The starting design is a 71-residue helical minibinder that lies with its first and third helices against a DUF177 domain-containing protein from Actinomyces. All structures here are models, and every effect on binding comes from a computed score rather than an experiment.

Target sequence: MNDFVISLRDLPHQAGSVKEVELTVPAPADLGNAMIGAKPGSPVRMQATLTSMTDGVLVSGSAQVQIAGECGRCLDEISYEQDIDFSEMFFLPEVAAKLTEDSETEDADELLTISDEDSVDLEPVLRDALVLKLPFQPLCSDDCPGLCQECGQRLADLPADHHHEILDPRWSALRSLLEEE

Starting binder sequence: SRYRRRAIRRSLRTIRAVLKEVIERTEGRDEEADELLRRYRRMRERGDYTLETVEALLPEVLRVFRRVARQ

Co-folded model of the target and the binder:
């Protein structure tokens, strides 16, 4: 069973009925982008209000997610807590079927629906909302100087006069000739 | 951009569904809901919606719904 699935069995179908849920579940391993995302297995805290509607269920709430990643320039570790808000309609299957018939296939793939088992899965909601909050190229600081091209060390950890001598045999030979003169 | 487009479309569907519910419950007599419905219609007619504009409208629609649901 997916840890993000919420049963609607105790939510009356009468419009306006409300169910409140709180859950703490482990973060899926692939929640984020290539550089940064939810720390796998870390607690995801979610607070949601589910409200019965004529066409389905309105799910409104918030989540707190532990973020881990690497700086895109120096590979240093990045971590912080991300707050997320969401409000999404989950449509009854019969309503979703009508919406699918009336729209492009692309639009149909975007619909959230109540399952045949009378439940809603919050994982797609969390995934989409989180990815929108994540930077494509995370940085440890706005002005991260990155890594030294020669030794691969973090430039921010090195003295300002850090350098490597690059020896080109053609240049070295010319330099020797010039010094004799 | 795929995530932004999906978020925009889902939020617009949520706004429409919630406004529909509010209008039905109030029998069209709530002026705040009518104003929000006009804003939604203008967005749809002009095609002038971004994630930012849709995310600005959605909380107001939800606030009105919660107010109406308590009556």
């Amino acid at each position: 069973m997916n840890d993000f699935v919420i049963s609607l069995r105790d939510l009356p179908h009468q419009a306006g009925s409300v169910k409140e849920v709180e859950l703490t579940v482990p973060a899926p391993a692939d929640l984020g982008n290539a550089m940064i995302g939810a720390k796998p297995g870390s607690p995801v805290r979610m607070q949601a209000t589910l409200t019965s509607m004529t066409d389905g269920v309105l799910v409104s709430g918030s989540a707190q997610v532990q973020i881990a990643g690497e700086c895109g320039r120096c590979l240093d570790e990045i971590s912080y807590e991300q707050d997320i808000d969401f409000s999404e309609m989950f449509f009854l299957p019969e309503v979703a079927a009508k919406l699918t018939e009336d729209s492009e296939t692309e639009d149909a793939d975007e619909l959230l629906t109540i399952s045949d088992e009378d439940s809603v899965d919050l994982e797609p909601v969390l995934r989409d909302a989180l990815v929108l909050k994540l930077p494509f190229q995370p940085l440890c600081s706005d002005d991260c100087p990155g890594l030294c091209q020669e030794c691969g060390q973090r430039l921010a950890d090195l003295p300002a006069d850090h350098h490597h001598e690059i020896l080109d045999p053609r240049w070295s030979a010319l330099r020797s000739l010039l010094e004799e003169e | 951009s795929r995530y932004r487009r999906r978020a925009i479309r889902r939020s617009l569907r949520t706004i429409r569904a919630v406004l529909k519910e509010v209008i039905e419950r109030t029998e069209g007599r709530d002026e705040e809901a009518d104003e929000l419905l006009r804003r939604y219609r203008r967005m749809r007619e002009r095609g002038d919606y971004t994630l930012e504009t849709v995310e600005a409208l959605l909380p107001e629609v939800l606030r009105v719904f919660r107010r109406v649901a308590r009556q």

Helix 1 makes most of the contacts. Near its start, binder Arg6, Arg9 and Arg10 form salt bridges with target Asp107 and Asp128. Midway along, binder Thr14 hydrogen-bonds to the backbone of target Met89, and farther on, binder Glu21 hydrogen-bonds to target Thr54. From helix 3, binder Phe65 rests on target Thr51, Met53 and Leu58. This design is the first baseline, and a variant replaces the baseline only by outscoring it. Mutations always refer to the binder.

The first variant combines R5K, T14K and R66I, and is predicted to be very harmful. No reliable bound arrangement emerges, so there are no new contacts to inspect. Binder Arg5 and Arg66 contribute little to the starting interface, which casts suspicion on position 14: a long, charged lysine may not fit where threonine sits against target Met89.

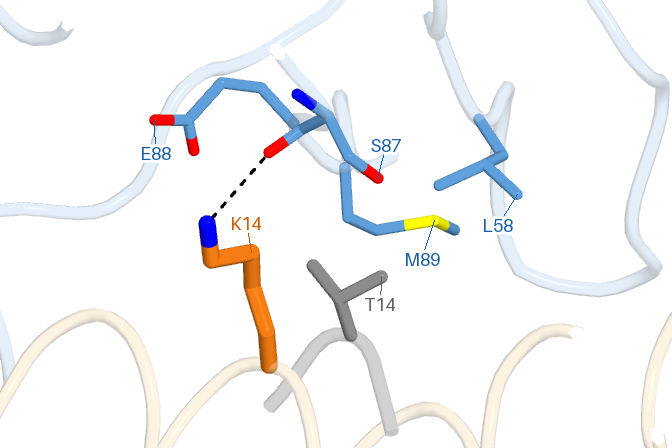
T14K beside target Glu88 and Met89, with the old side chain in gray, the new one in orange and target residues in blue. Here and below, any dashes link polar atoms that lie close in one sampled model; the discussion ignores those that don't recur across predictions.

With R6Q, R25L and L58I, computed binding goes down. Binder Arg6 packs on target Glu110 and pairs with Asp128, whereas neutral glutamine only grazes Asp109. Binder positions 25 and 58 are marginal before and after, so losing a positive charge beside acidic residues is a plausible cause.

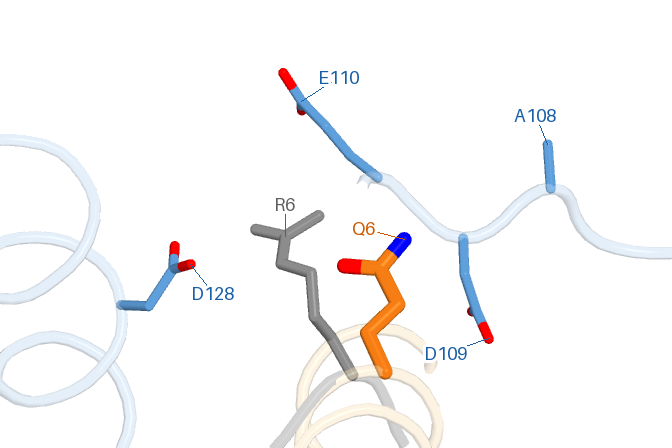
R6Q near target Asp109, Glu110 and Asp128.

The pair V18L and E21Q is expected to reduce affinity. In helix 1, leucine meets the same target Met53 and Leu58 as valine. Glutamine keeps the hydrogen bond to the backbone of target Thr54 but loses the other bond to that residue. Either this loss or the bulkier leucine could be responsible.

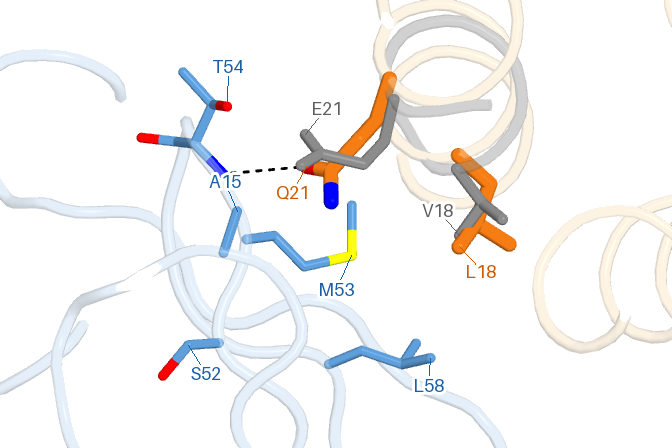
V18L and E21Q with target Met53, Thr54 and Leu58.

A variant carrying Y3F, A7V and T14F is far inferior by the score. The model cannot place it on the target with confidence. Binder Tyr3, which lies on target Asp128, Val131 and Leu132, loses its hydroxyl, and Ala7 grows beside target Leu132. The likelier problem is position 14, where a large ring cannot supply threonine's side-chain hydrogen bond.

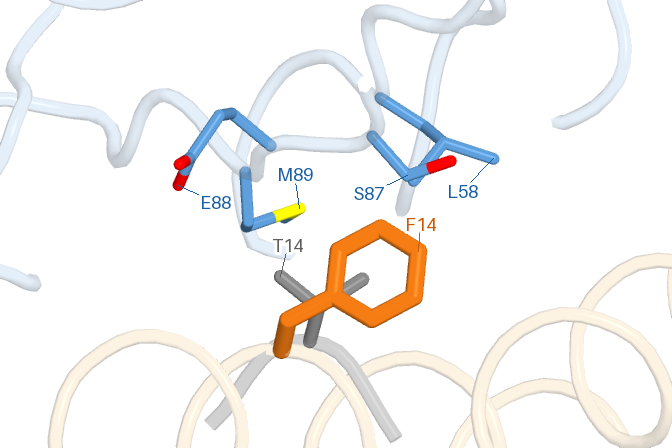
T14F among target Leu58, Ser87, Glu88 and Met89.

R9K with R13L is predicted to be helpful. Lysine gives up the salt bridge that binder Arg9 makes with target Asp107. Leucine keeps Arg13's contact with target Phe91 but not with Leu111, while binder Arg10 gains packing on target Glu110. A nonpolar side chain may suit the phenylalanine ring better, although the mutations are not tested separately. Both enter the baseline.

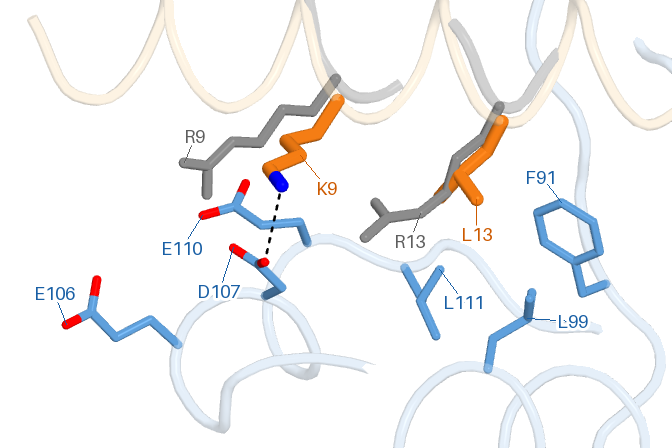
R9K and R13L with target Phe91, Asp107, Glu110 and Leu111.

Computed binding falls sharply with A17R and E21Y. Binder Ala17 sits on target Met89; arginine instead reaches Phe91 and Asp55, and binder Lys20 loses its own salt bridge to that aspartate. Tyrosine at 21 packs on target Ala15 and Met53 but forfeits the hydrogen bonds to Thr54. The new contacts apparently do not repay those they replace.

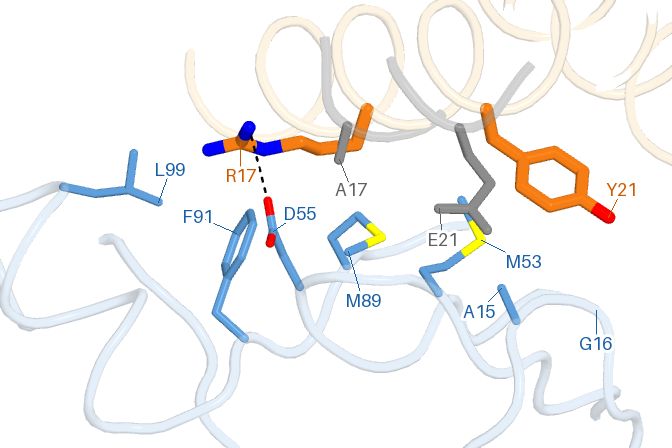
A17R and E21Y with target Ala15, Met53, Asp55, Met89 and Phe91.

Together, L12F, F65L and A69L are expected to enhance affinity. Binder position 12 makes no lasting target contact with either side chain. In helix 3, Leu65 retains only target Met53 from phenylalanine's patch, while Leu69 reaches target Gly16, which alanine does not. Binder Ala7 and Ile8 also settle onto target Leu132 as Tyr3 withdraws. The gain may reflect this reseating or the longer reach at 69. All three mutations are carried forward.

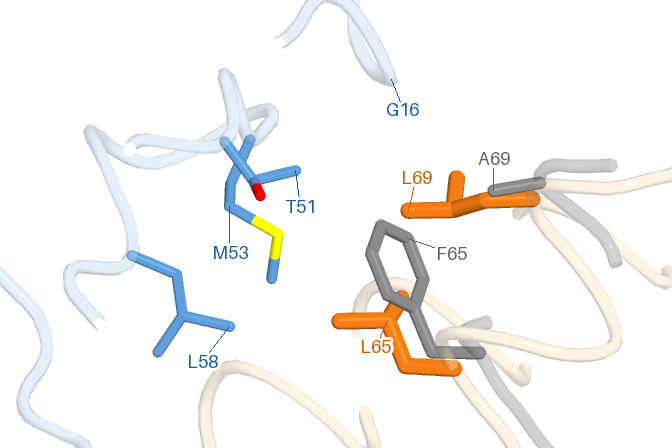
F65L and A69L with target Gly16, Thr51, Met53 and Leu58.

The combination of R6S, R10Y and E24F is inferior to this baseline by the score. Binder Arg10 hydrogen-bonds to the backbone of target Asp109 and Glu110 and pairs with Asp128. Tyrosine finds other backbone partners, target Met89 and Leu112, but cannot form the salt bridge. Serine at 6 loses target Glu110, and peripheral position 24 loses its faint touch on Thr54. Removing both arginines probably suits this acidic region poorly.

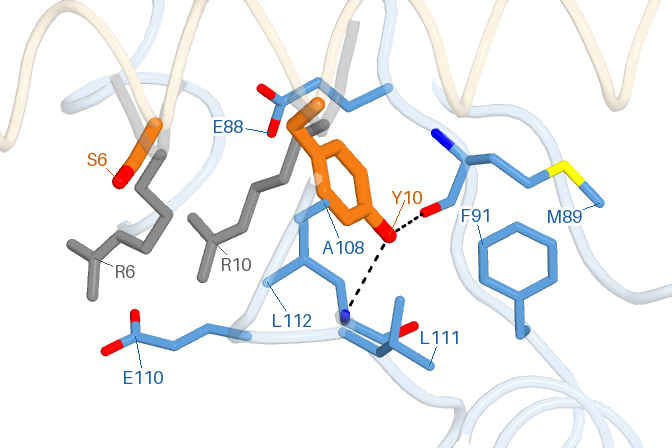
R6S and R10Y with target Glu88, Met89, Glu110 and Leu112.

R4W, E21Q and L51M are predicted to be harmful as a set. Glutamine preserves Glu21's contacts this time, and tryptophan packs on target Leu132, which binder Arg4 only brushes. However, binder Ala7, Ile8 and the new Met51 all lose that leucine. The large ring may be displacing a better arrangement of small nonpolar groups.

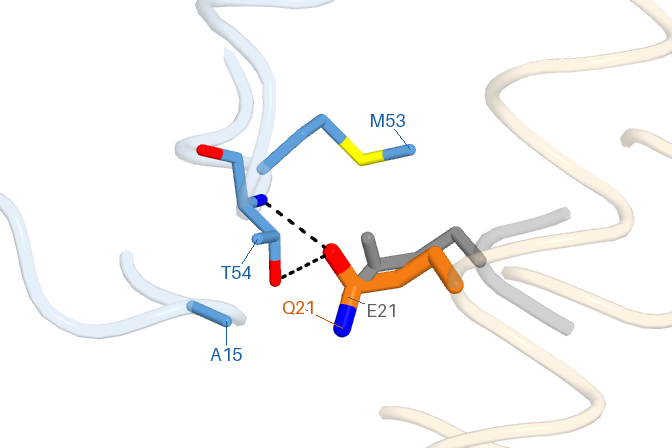
E21Q beside target Ala15, Met53 and Thr54.

Introducing R4N, K9V and R10H lowers computed binding. Position 4 remains marginal, and valine lacks the hydrogen bond that binder Lys9 makes in this baseline to the backbone of target Glu104. Histidine at 10 hydrogen-bonds to target Glu88 and the Glu110 backbone, but loses Asp109 and Asp128. Shorter and mostly uncharged, it seems unable to span arginine's partners.

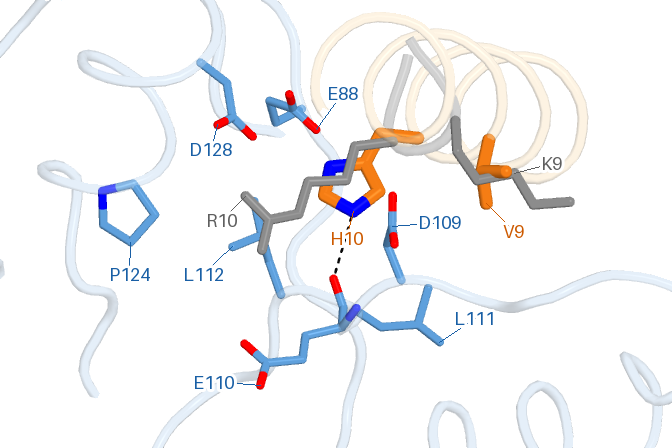
K9V and R10H with target Glu88, Asp109, Glu110 and Asp128.

Next come Y3A and T14V, which are expected to reduce affinity. By now binder Tyr3 only skims the target, as does alanine. Valine is about the size of threonine and still packs on target Glu88 and Met89, but has no hydroxyl for the Met89 backbone. This suggests that the hydrogen bond matters as well as the shape, though contacts elsewhere shift too.

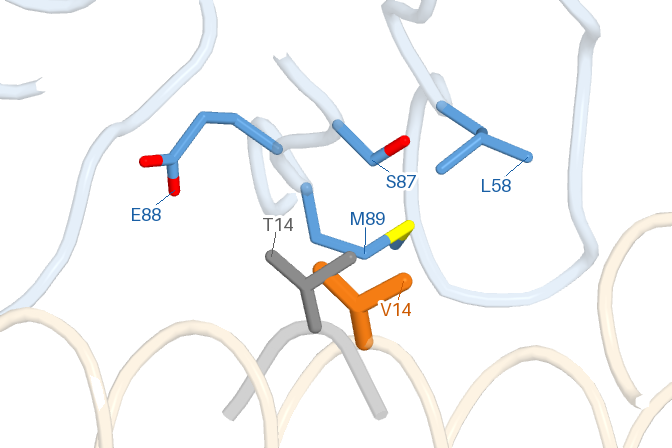
T14V against target Glu88 and Met89.

T14N with E21Y scores as markedly inferior. Asparagine keeps the bond to the target Met89 backbone and adds hydrogen bonds to Ser87 and Glu88, while tyrosine again trades the Thr54 bonds for packing on Ala15. Since E21Y also appears in an earlier steep drop, it is the stronger suspect, and the effect of asparagine remains unresolved.

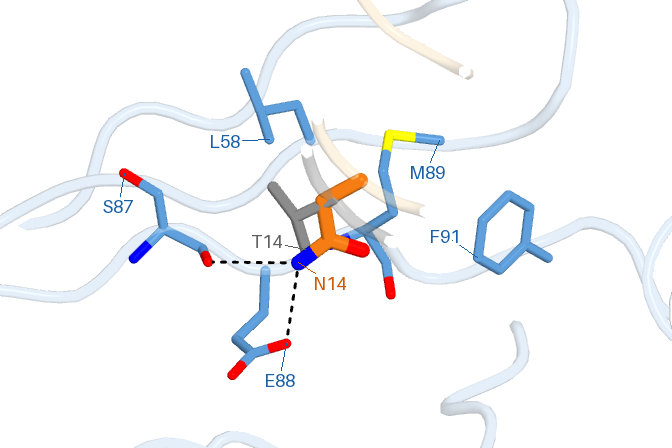
T14N with target Ser87, Glu88 and Met89.

The mutations E21Q, R25D and E35R are predicted to be harmless, with no clear gain, so the baseline stays. Glutamine holds target Met53 and Thr54 just as glutamate does. Binder position 25 loses only a glancing contact with target Ala15, and position 35, in helix 2, stays clear of the target. Position 21 therefore seems to need hydrogen bonding more than charge.

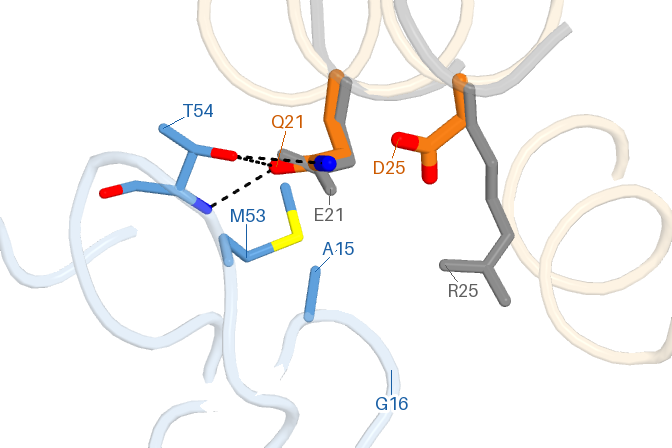
E21Q and R25D near target Ala15, Met53 and Thr54.

For R16Q, E21F and L51A, computed binding goes down. Phenylalanine covers target Ala15, Gly16 and Met53, but its ring cannot hydrogen-bond to Thr54. Alanine at binder position 51 no longer reaches target Leu132, and glutamine at 16 loses weak contacts with target Leu99 and Glu104. The losses at 21 and 51 are the likelier costs.

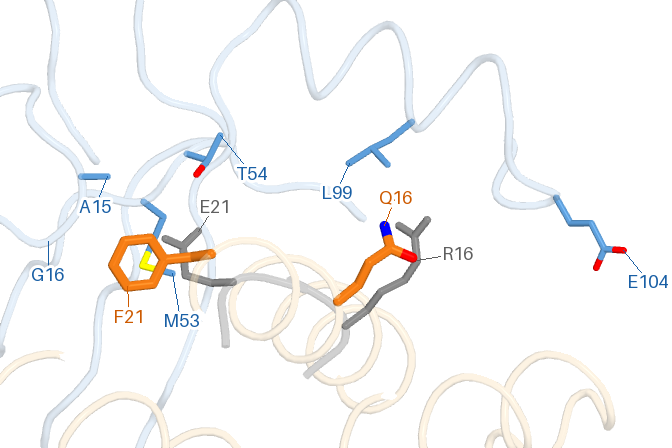
R16Q and E21F with target Ala15, Gly16, Met53, Thr54 and Glu104.

A large drop in affinity is expected from R4S, R16V and E21Y. Both replaced arginines lie at the fringe of the interface. Tyrosine packs on target Ala15, Gly16 and Met53, once more without bonding to Thr54. Its steep decline with different companions strengthens the inference that this site prefers a slender polar side chain.

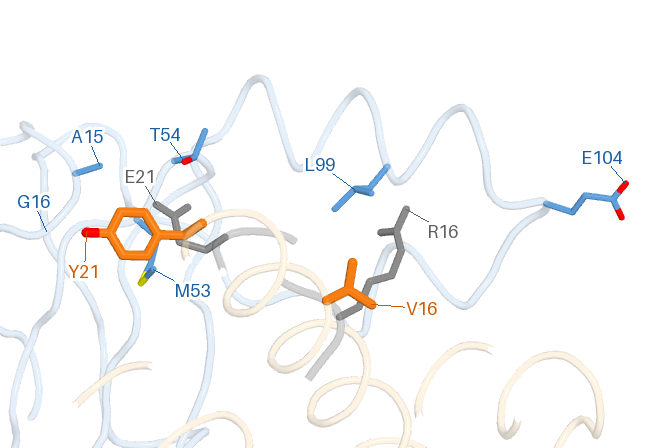
R16V and E21Y with target Ala15, Gly16, Met53, Thr54 and Leu99.

I8L and the reversion L65F leave computed binding essentially unchanged, and neither is retained. Leucine at 8 packs on target Leu132 as isoleucine does. Phenylalanine regains target Thr51 and Leu58, while binder Leu69 loses target Gly16. These changes may offset one another, and either nonpolar residue appears acceptable at 65.

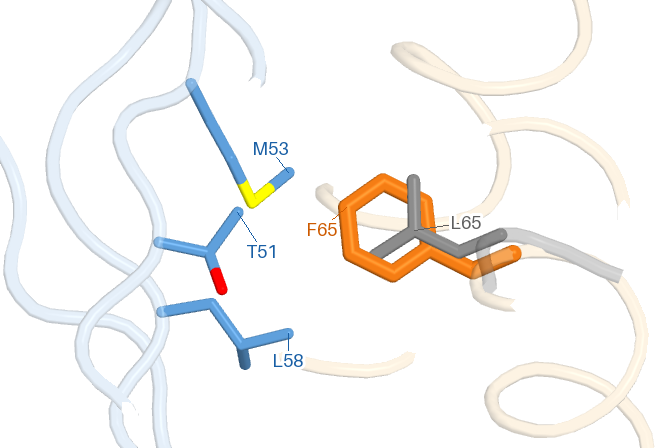
L65F against target Thr51, Met53 and Leu58.

Pairing I8L with R10Y is predicted to be harmful. Tyrosine packs on target Glu88, Leu111 and Leu112 and bonds to the Glu110 backbone, but arginine's links to Asp109 and Asp128 disappear. Binder Leu8 also leaves target Leu132. Because I8L is tolerated in the preceding variant, the loss of Arg10 is the more probable explanation.

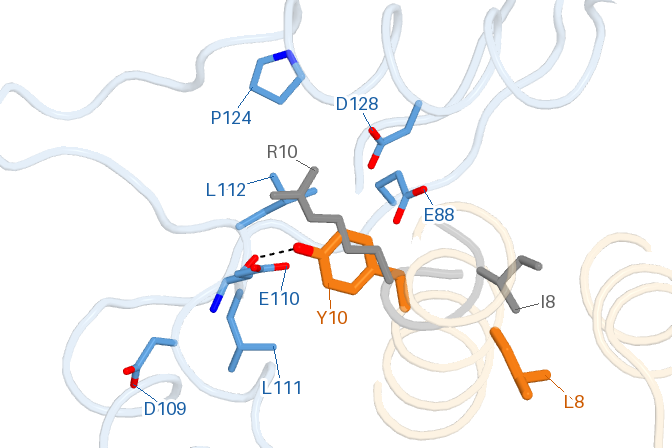
I8L and R10Y with target Glu88, Glu110, Leu112 and Asp128.

The variant with A7I and L65K is inferior by the score. Isoleucine meets the same target Asp128 and Leu132 as alanine, but binder Ile8 loses its contact. Lysine at 65 leaves target Met53 and only grazes Thr51 and Leu58. A charged group is probably ill suited to this largely nonpolar patch, though crowding at 7 may contribute.

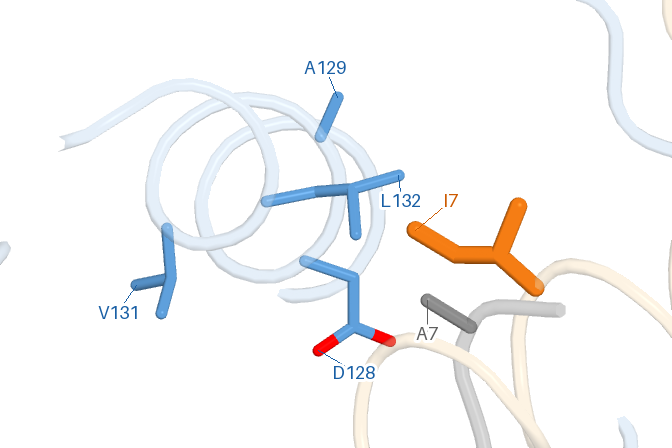
A7I beside target Asp128, Val131 and Leu132.

The best design overall carries R9K, L12F, R13L, F65L and A69L. It is far superior to the start by the score, and its interface is modelled with confidence.

Final binder sequence: SRYRRRAIKRSFLTIRAVLKEVIERTEGRDEEADELLRRYRRMRERGDYTLETVEALLPEVLRVLRRVLRQ

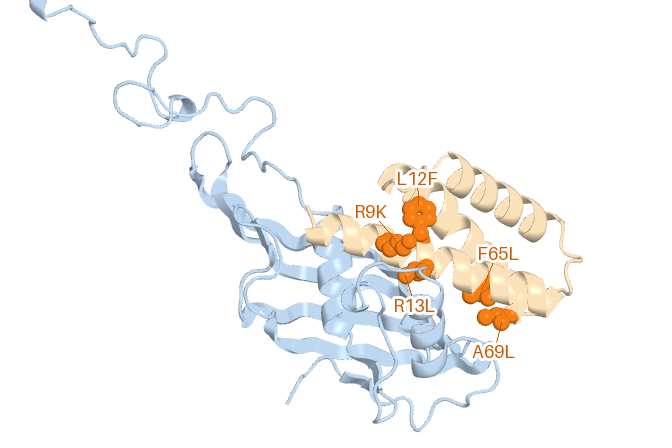
The whole final complex, with the target in pale blue, the binder in pale orange and side chains that differ from the start as orange spheres.

For this target, the predictions favor a binder whose first helix keeps a few well-placed polar side chains. Binder position 10 does best as arginine, reaching target Asp128 and the backbone of Asp109 and Glu110, with Arg6 alongside. Position 14 favors a small hydrogen-bonding residue, threonine, against target Met89. Position 21 favors glutamate, or possibly glutamine, for target Thr54, while binder Lys20 pairs with target Asp55.

Around these, the models favor nonpolar packing: binder Ala7, Ile8 and Leu51 on target Leu132, Leu13 and Ala17 by target Phe91, leucine or phenylalanine at 65 on target Met53, and Leu69 toward target Gly16. They argue against aromatic rings at 10 or 21, bulk or a missing hydrogen-bonding group at 14, and charge at 65. Every variant changes several residues, so these preferences are inferences, firmest where the same pattern recurs with different companions.